Scientist: The target is an HTH arsR-type domain-containing protein: MLEALFGNSTIEKILFTLLVYGEGYALGIAKTFNAPVNRIQQQLRRLENGGIVASRLIGKVRIYSLNPRYPFLKELQAFLTKAYEFIPEKEKEAYYRKRTRPRRAGKPL

The starting nanobody, numbered sequentially: QVQLQESGGGLVQAGGSLRLSCAASGSLSRFFYMTWYRQAPGKQREWVATMFSEGIKTYASSVEGRFTLSRDNAKNTVYLQMNSLKPEDTAVYYCNLYQLGQDYWGQGTQVTVSS

Co-folded model of the target and the binder:
Amino acid sequence: MLEALFGNSTIEKILFTLLVYGEGYALGIAKTFNAPVNRIQQQLRRLENGGIVASRLIGKVRIYSLNPRYPFLKELQAFLTKAYEFIPEKEKEAYYRKRTRPRRAGKPL
Amino acid sequence: QVQLQESGGGLVQAGGSLRLSCAASGSLSRFFYMTWYRQAPGKQREWVATMFSEGIKTYASSVEGRFTLSRDNAKNTVYLQMNSLKPEDTAVYYCNLYQLGQDYWGQGTQVTVSS
């Protein structure tokens, strides 16, 4: 969807993950998309070097988020939020499902 | 909204064991991490161990080899098995959950290790 703009689909997947979940880490993202972890790490480093994401350590694990000091953060978030509306529902369910329990789907409350 | 309930604290002799539980009310997201912290009287809160949603476990050097994280996904519960306890492990142990941009905290459970 945004590959022509970002140069590859891995950046798109990372940015939607951080938009939806708030934070992410390389192995978790790699497992979600069945992608090589070194490819995810490479793109996370590029995004951090460009100031688009920021990171911190928890023990030995590096955790990434959208950088609150990125000058265009609000515009980036607005763009990604709009683009997210056009992701097929099947893809949203597969990769970007927030914590949801469809309580009404086949189950009374 | 998630609420956390810690349990399993108590008084134990040095060399003994305890298992702490942190149960989350509500669904866990695909990406989350649950962290145990501890705070002894007069000391700053100390990071103990973190369990990541895909199963990575990481430990502070002071507890590695003695403390083990595990998880029961059916119960949305993370456990901290604490073996070979020492008096310096005495503290209030706190569970924290991070998911979907939010931190959630339990009330804490007291662990007291007598010599």

All structures and binding effects here are computed predictions, not laboratory measurements.

Round one is R30Y+F31W+Q99Y. In the binder, Arg30 hydrogen-bonds to the backbone of target Ala94 and Tyr95, Phe31 lies against a patch including target Tyr21, and Gln99 has no steady partner. What happens?

Colleague: The modelled interaction gets weaker. The binder shifts, Tyr30 loses those hydrogen bonds, and Trp31 finds no lasting contact. Either loss could contribute.

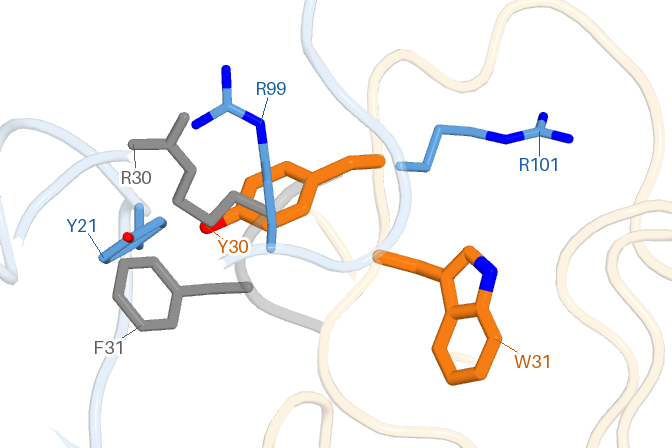
R30Y and F31W near target Tyr21 and Arg99, with old side chains gray, new ones orange and target residues blue. The close-ups each come from a single predicted structure, whose polar contacts are dashed; the description keeps to bonds found in a majority of the models.

Scientist: And Y33M+F52W+I56F? Tyr33 hydrogen-bonds to target Glu23 and Arg56, while Phe52 and Ile56 both rest on target Tyr25.

Colleague: The modelled interaction is far weaker, with no reliable placement of the binder. Methionine cannot replace those hydrogen bonds, and the larger rings may crowd Tyr25.

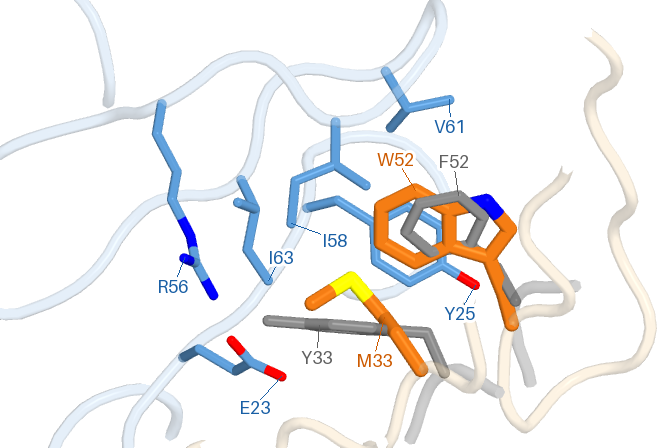
F52W and Y33M with target Glu23, Tyr25 and Arg56.

Scientist: What about L28Y+F52S+Y98W? Leu28 grazes target Arg99, Phe52 covers target Tyr25, Ile58, Val61 and Ile63, and Tyr98 leans on target Glu23.

Colleague: Predicted binding weakens greatly, again without a dependable pose. Serine is probably too small and polar for that hydrophobic patch, though it isn't tested alone.

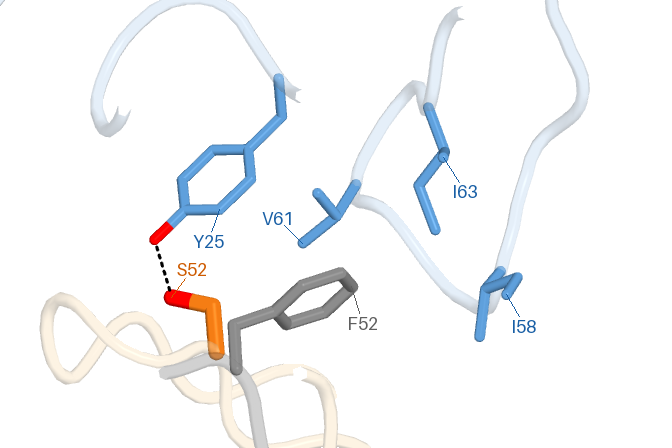
F52S with target Tyr25, Ile58, Val61 and Ile63.

Scientist: Next is S29G, in CDR1. Ser29 only brushes target Tyr21 and Arg99.

Colleague: The modelled interaction becomes much weaker, and the binder's position is uncertain. Such light contacts don't explain that.

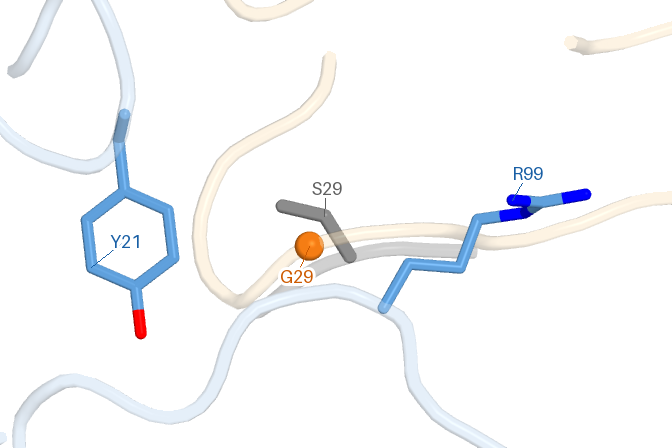
S29G near target Tyr21 and Arg99, overlaid on the earlier pose.

Scientist: How does Q99R fare in CDR3, where Gln99 holds nothing steadily?

Colleague: It weakens the modelled interaction. The arginine hardly reaches target Glu23, and the binder moves, costing Arg30 its bond to target Ala94. That rearrangement may be responsible.

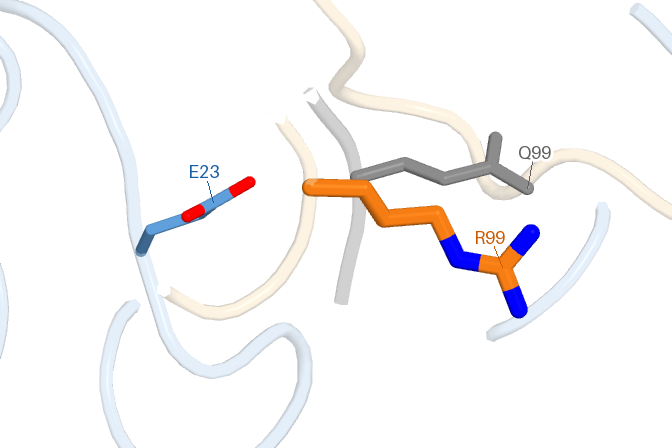
Q99R near target Glu23.

Scientist: And Y98R next door, replacing the ring against target Glu23?

Colleague: The modelled interaction gets stronger, making this the best design so far. Binder Arg98 keeps that contact and adds a salt bridge to Glu23. The charge pairing seems to outweigh the nearby positive target Arg56 and some lost CDR1 packing.

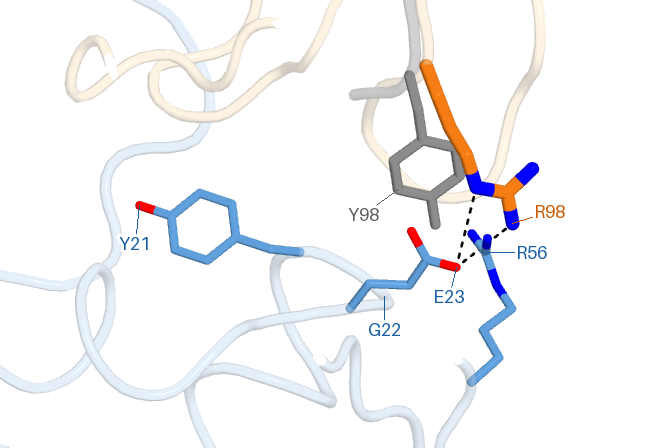
Y98R with target Glu23 and Arg56.

Scientist: Building on that, what does T58S do? Thr58 in CDR2 touches target Ile58 and Gly59 and hydrogen-bonds to the backbone of target Lys60.

Colleague: Predicted binding is weaker. Serine keeps the hydrogen bond but loses the packing, which suggests threonine's methyl group matters.

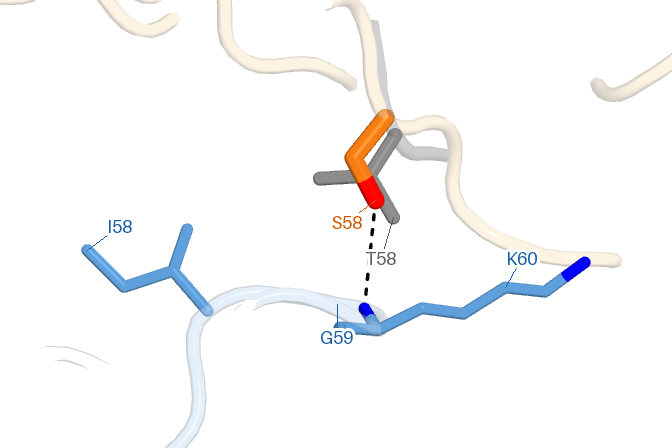
T58S with target Ile58, Gly59 and Lys60.

Scientist: Now S29W+Y33G+R98L. Ser29 here bonds to the backbone of target Lys98, while binder Tyr33 and Arg98 both hold target Glu23.

Colleague: The result is a far weaker modelled interaction. In a shifted pose, Trp29 meets target Arg101, Leu98 meets target Ile58, and Gly33 has no steady contact. Removing both polar partners of Glu23 is a plausible cause.

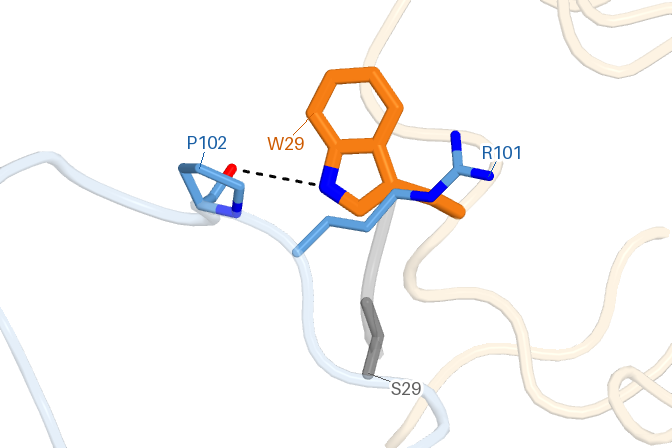
S29W with target Arg101 and Pro102.

Scientist: What of F31D alone? Phe31 now touches just target Tyr21.

Colleague: The modelled interaction weakens sharply. Aspartate still reaches Tyr21, but a small charged group is probably a poor substitute for a hydrophobic ring there.

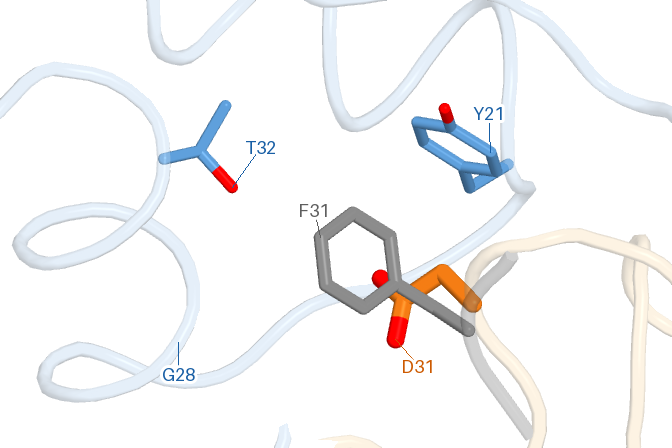
F31D with target Tyr21, Gly28 and Thr32.

Scientist: Then S29G+Y33R+E54D? Ser29 bonds to the backbone of target Lys98, Tyr33 to target Glu23 and Arg56, and Glu54 to target Tyr25, while also touching target Lys31.

Colleague: Together they strengthen the modelled interaction and become the best design so far. Arg33 gives Glu23 a second salt bridge, and Asp54 keeps the Tyr25 bond while forming a salt bridge with Lys31. Binder Gly101 gains a backbone bond to target Tyr21. Better charge pairing is a likely reason, but no single substitution can take credit. Gly29, harmful alone earlier, makes only faint contact and is tolerated here.

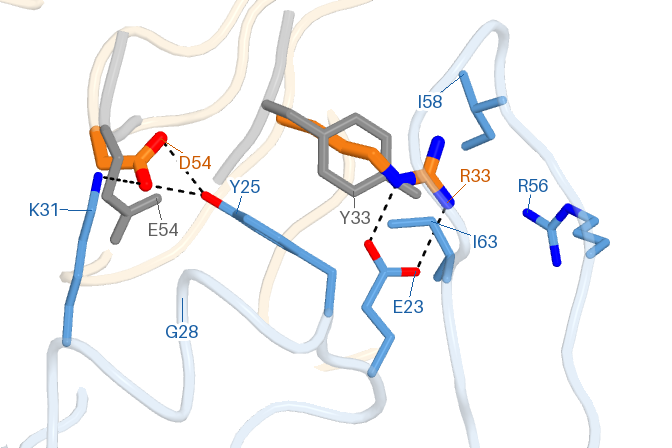
Y33R and E54D with target Glu23, Tyr25, Lys31 and Arg56.

Scientist: From that design, how about F31Y+D54E+L100K? Phe31 rests on target Tyr21, Asp54 pairs with target Lys31, and Leu100 lies against target Tyr21 and Lys98.

Colleague: Modelled binding comes out much weaker. Tyr31 adds hydrogen bonds to target Gly28 and Thr32, but the Lys31 salt bridge and Leu100's packing disappear. Placing lysine where leucine touched target Lys98 may also bring repulsion.

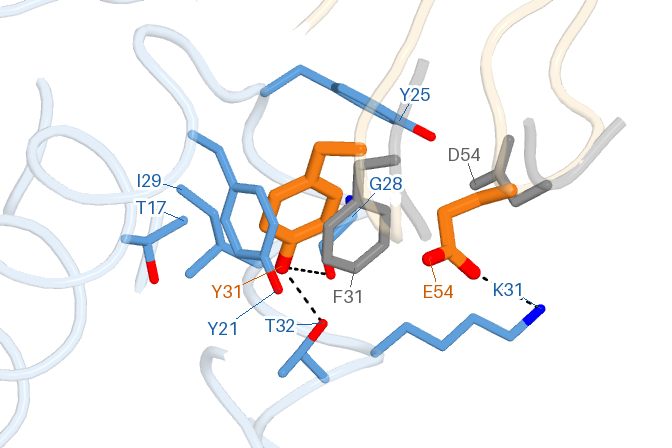
F31Y and D54E with target Tyr21, Gly28, Lys31 and Thr32.

Scientist: And L28T+R30Q+L100Y? Leu28 skims target Thr100, Arg30 bonds to the backbone of target Ala94, Tyr95 and Lys98, and Leu100 sits against target Tyr21 and Lys98.

Colleague: The modelled interaction is greatly weakened. The binder repositions, leaving Gln30 just brushing target Pro68 and Tyr100 against target Arg56 and Ile58. Losing the original contacts at binder positions 30 and 100 probably hurts.

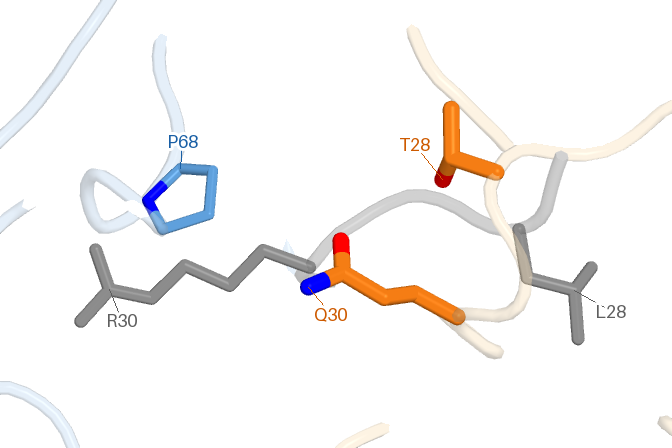
R30Q and L28T, with target Pro68.

Scientist: What follows from R30E+F31L+G101A? Arg30 holds that same target backbone, Phe31 touches target Tyr21, and Gly101 bonds to Tyr21's backbone.

Colleague: A large weakening of the modelled interaction. Leu31 still touches Tyr21, but Ala101 loses its bond and Glu30 merely rests on target Lys98. Despite the positive residues nearby, glutamate may be unsuitable because it cannot donate hydrogen bonds to backbone carbonyls.

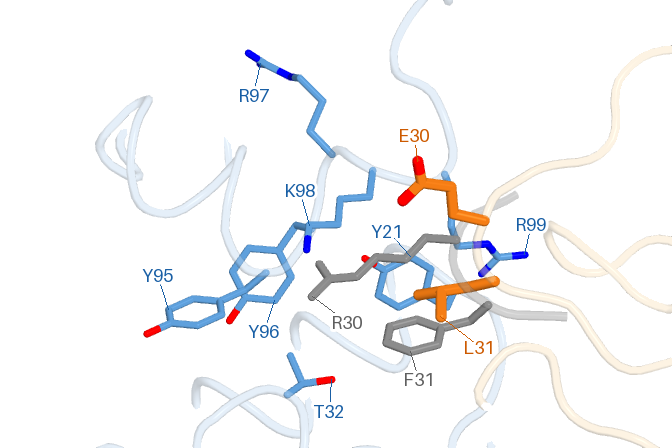
R30E and F31L with target Tyr21, Tyr95, Arg97 and Lys98.

Scientist: Take L28S+F31P+D54W. Leu28 lightly touches target Thr100, Phe31 meets target Tyr21, and Asp54 engages target Tyr25 and Lys31.

Colleague: Predicted binding ends up far weaker. Trp54 spreads over those residues without aspartate's polar bonds, the pose changes, and binder Arg30 loses its backbone bonds. Proline may distort CDR1 next to it.

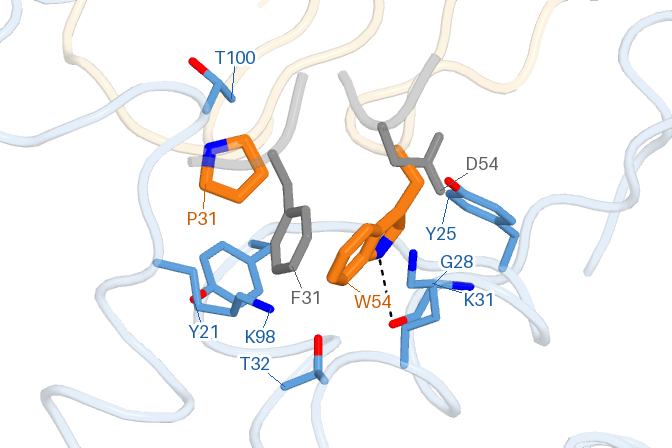
D54W and F31P with target Tyr21, Tyr25, Lys31 and Lys98.

Scientist: What about T58L, at the threonine that bonds to target Lys60's backbone and touches target Ile58 and Gly59?

Colleague: The modelled interaction gets much weaker. Leucine contacts target Ile58 and Val61 but has no hydroxyl for the bond, and binder Glu64 loses its salt bridge to Lys60. Taken with T58S, this suggests the site needs both threonine's hydroxyl and its methyl.

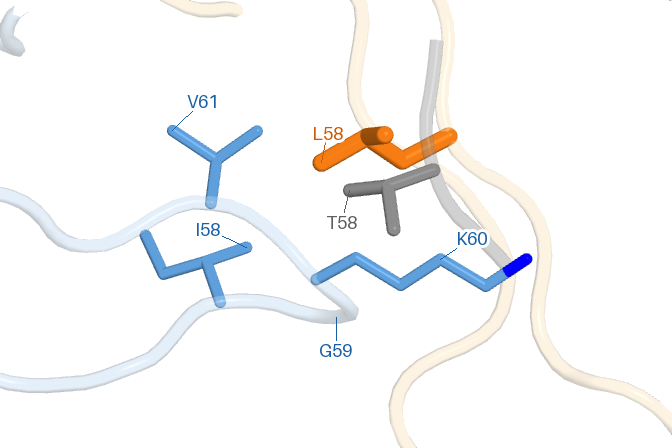
T58L with target Ile58, Gly59, Lys60 and Val61.

Scientist: And L28R+R33N+F52M? Leu28 grazes target Thr100, Arg33 pairs with target Glu23, and Phe52 covers target Tyr25, Val61 and Ile63.

Colleague: This leaves the modelled interaction far weaker. Asn33 offers only a hydrogen bond to Glu23, Met52 misses Val61, and the binder shifts, breaking Arg30's bonds to target Ala94 and Tyr95. Poorer charge pairing and packing may both contribute.

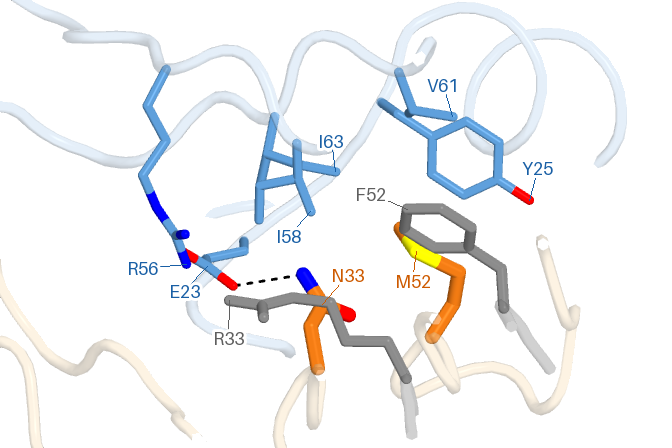
F52M and R33N with target Glu23, Tyr25, Val61 and Ile63.

Scientist: How does G29S+D54E+I56V do? Gly29 brushes target Lys98 and Thr100, Asp54 bonds to target Tyr25 and Lys31, and Ile56 touches target Tyr25 and Leu27.

Colleague: The modelled interaction is essentially unchanged, so the best design so far stays. Glu54 and Val56 keep their Tyr25 contacts but lose Lys31 and Leu27, respectively. Those two contacts appear dispensable, at least with Ser29 restored.

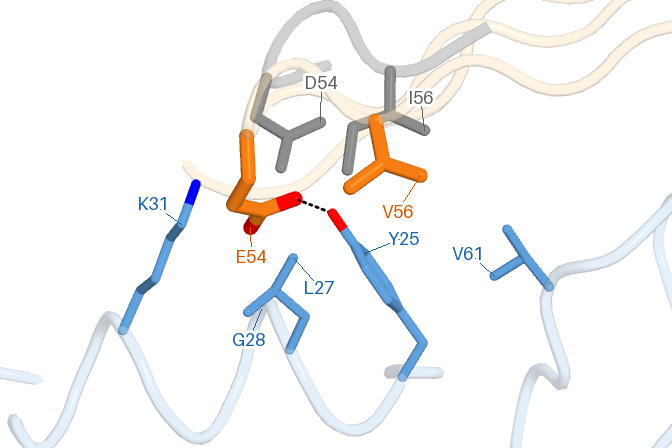
D54E and I56V with target Tyr25, Leu27 and Lys31.

Scientist: Which design is best overall?

Colleague: The one carrying S29G+Y33R+E54D+Y98R, with a confidently modelled interface and far stronger predicted binding than the start: QVQLQESGGGLVQAGGSLRLSCAASGSLGRFFRMTWYRQAPGKQREWVATMFSDGIKTYASSVEGRFTLSRDNAKNTVYLQMNSLKPEDTAVYYCNLRQLGQDYWGQGTQVTVSS

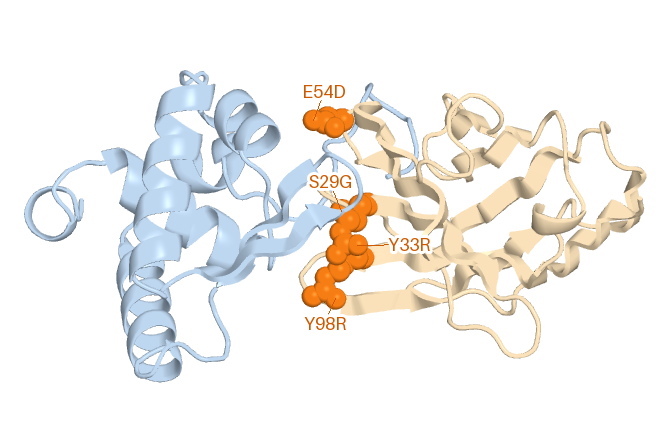
The final complex, with the target pale blue, the binder pale orange and side chains differing from the start as orange spheres.

Scientist: So what does this target want from a binder?

Colleague: The predictions favor positive side chains around target Glu23, supplied by binder Arg98 and Arg33, with the clearest evidence for Arg98. They favor hydrophobic cover from binder Phe31 and Leu100 on target Tyr21, and from Phe52 on target Tyr25, Val61 and Ile63. Binder Arg30 holds the target backbone at Ala94 and Tyr95, Gly101 bonds to Tyr21's backbone, and Thr58 combines packing with a bond to target Lys60's backbone. Binder position 54 suits an acidic residue beside target Tyr25, and position 56 accepts isoleucine or valine in the combinations tried.

They disfavor aspartate at binder position 31, arginine at 99, and serine or leucine at 58, while glycine at 29 depends on context. Every design replacing Arg30, Phe52 or Leu100 has weaker predicted binding too, though those substitutions always come alongside others.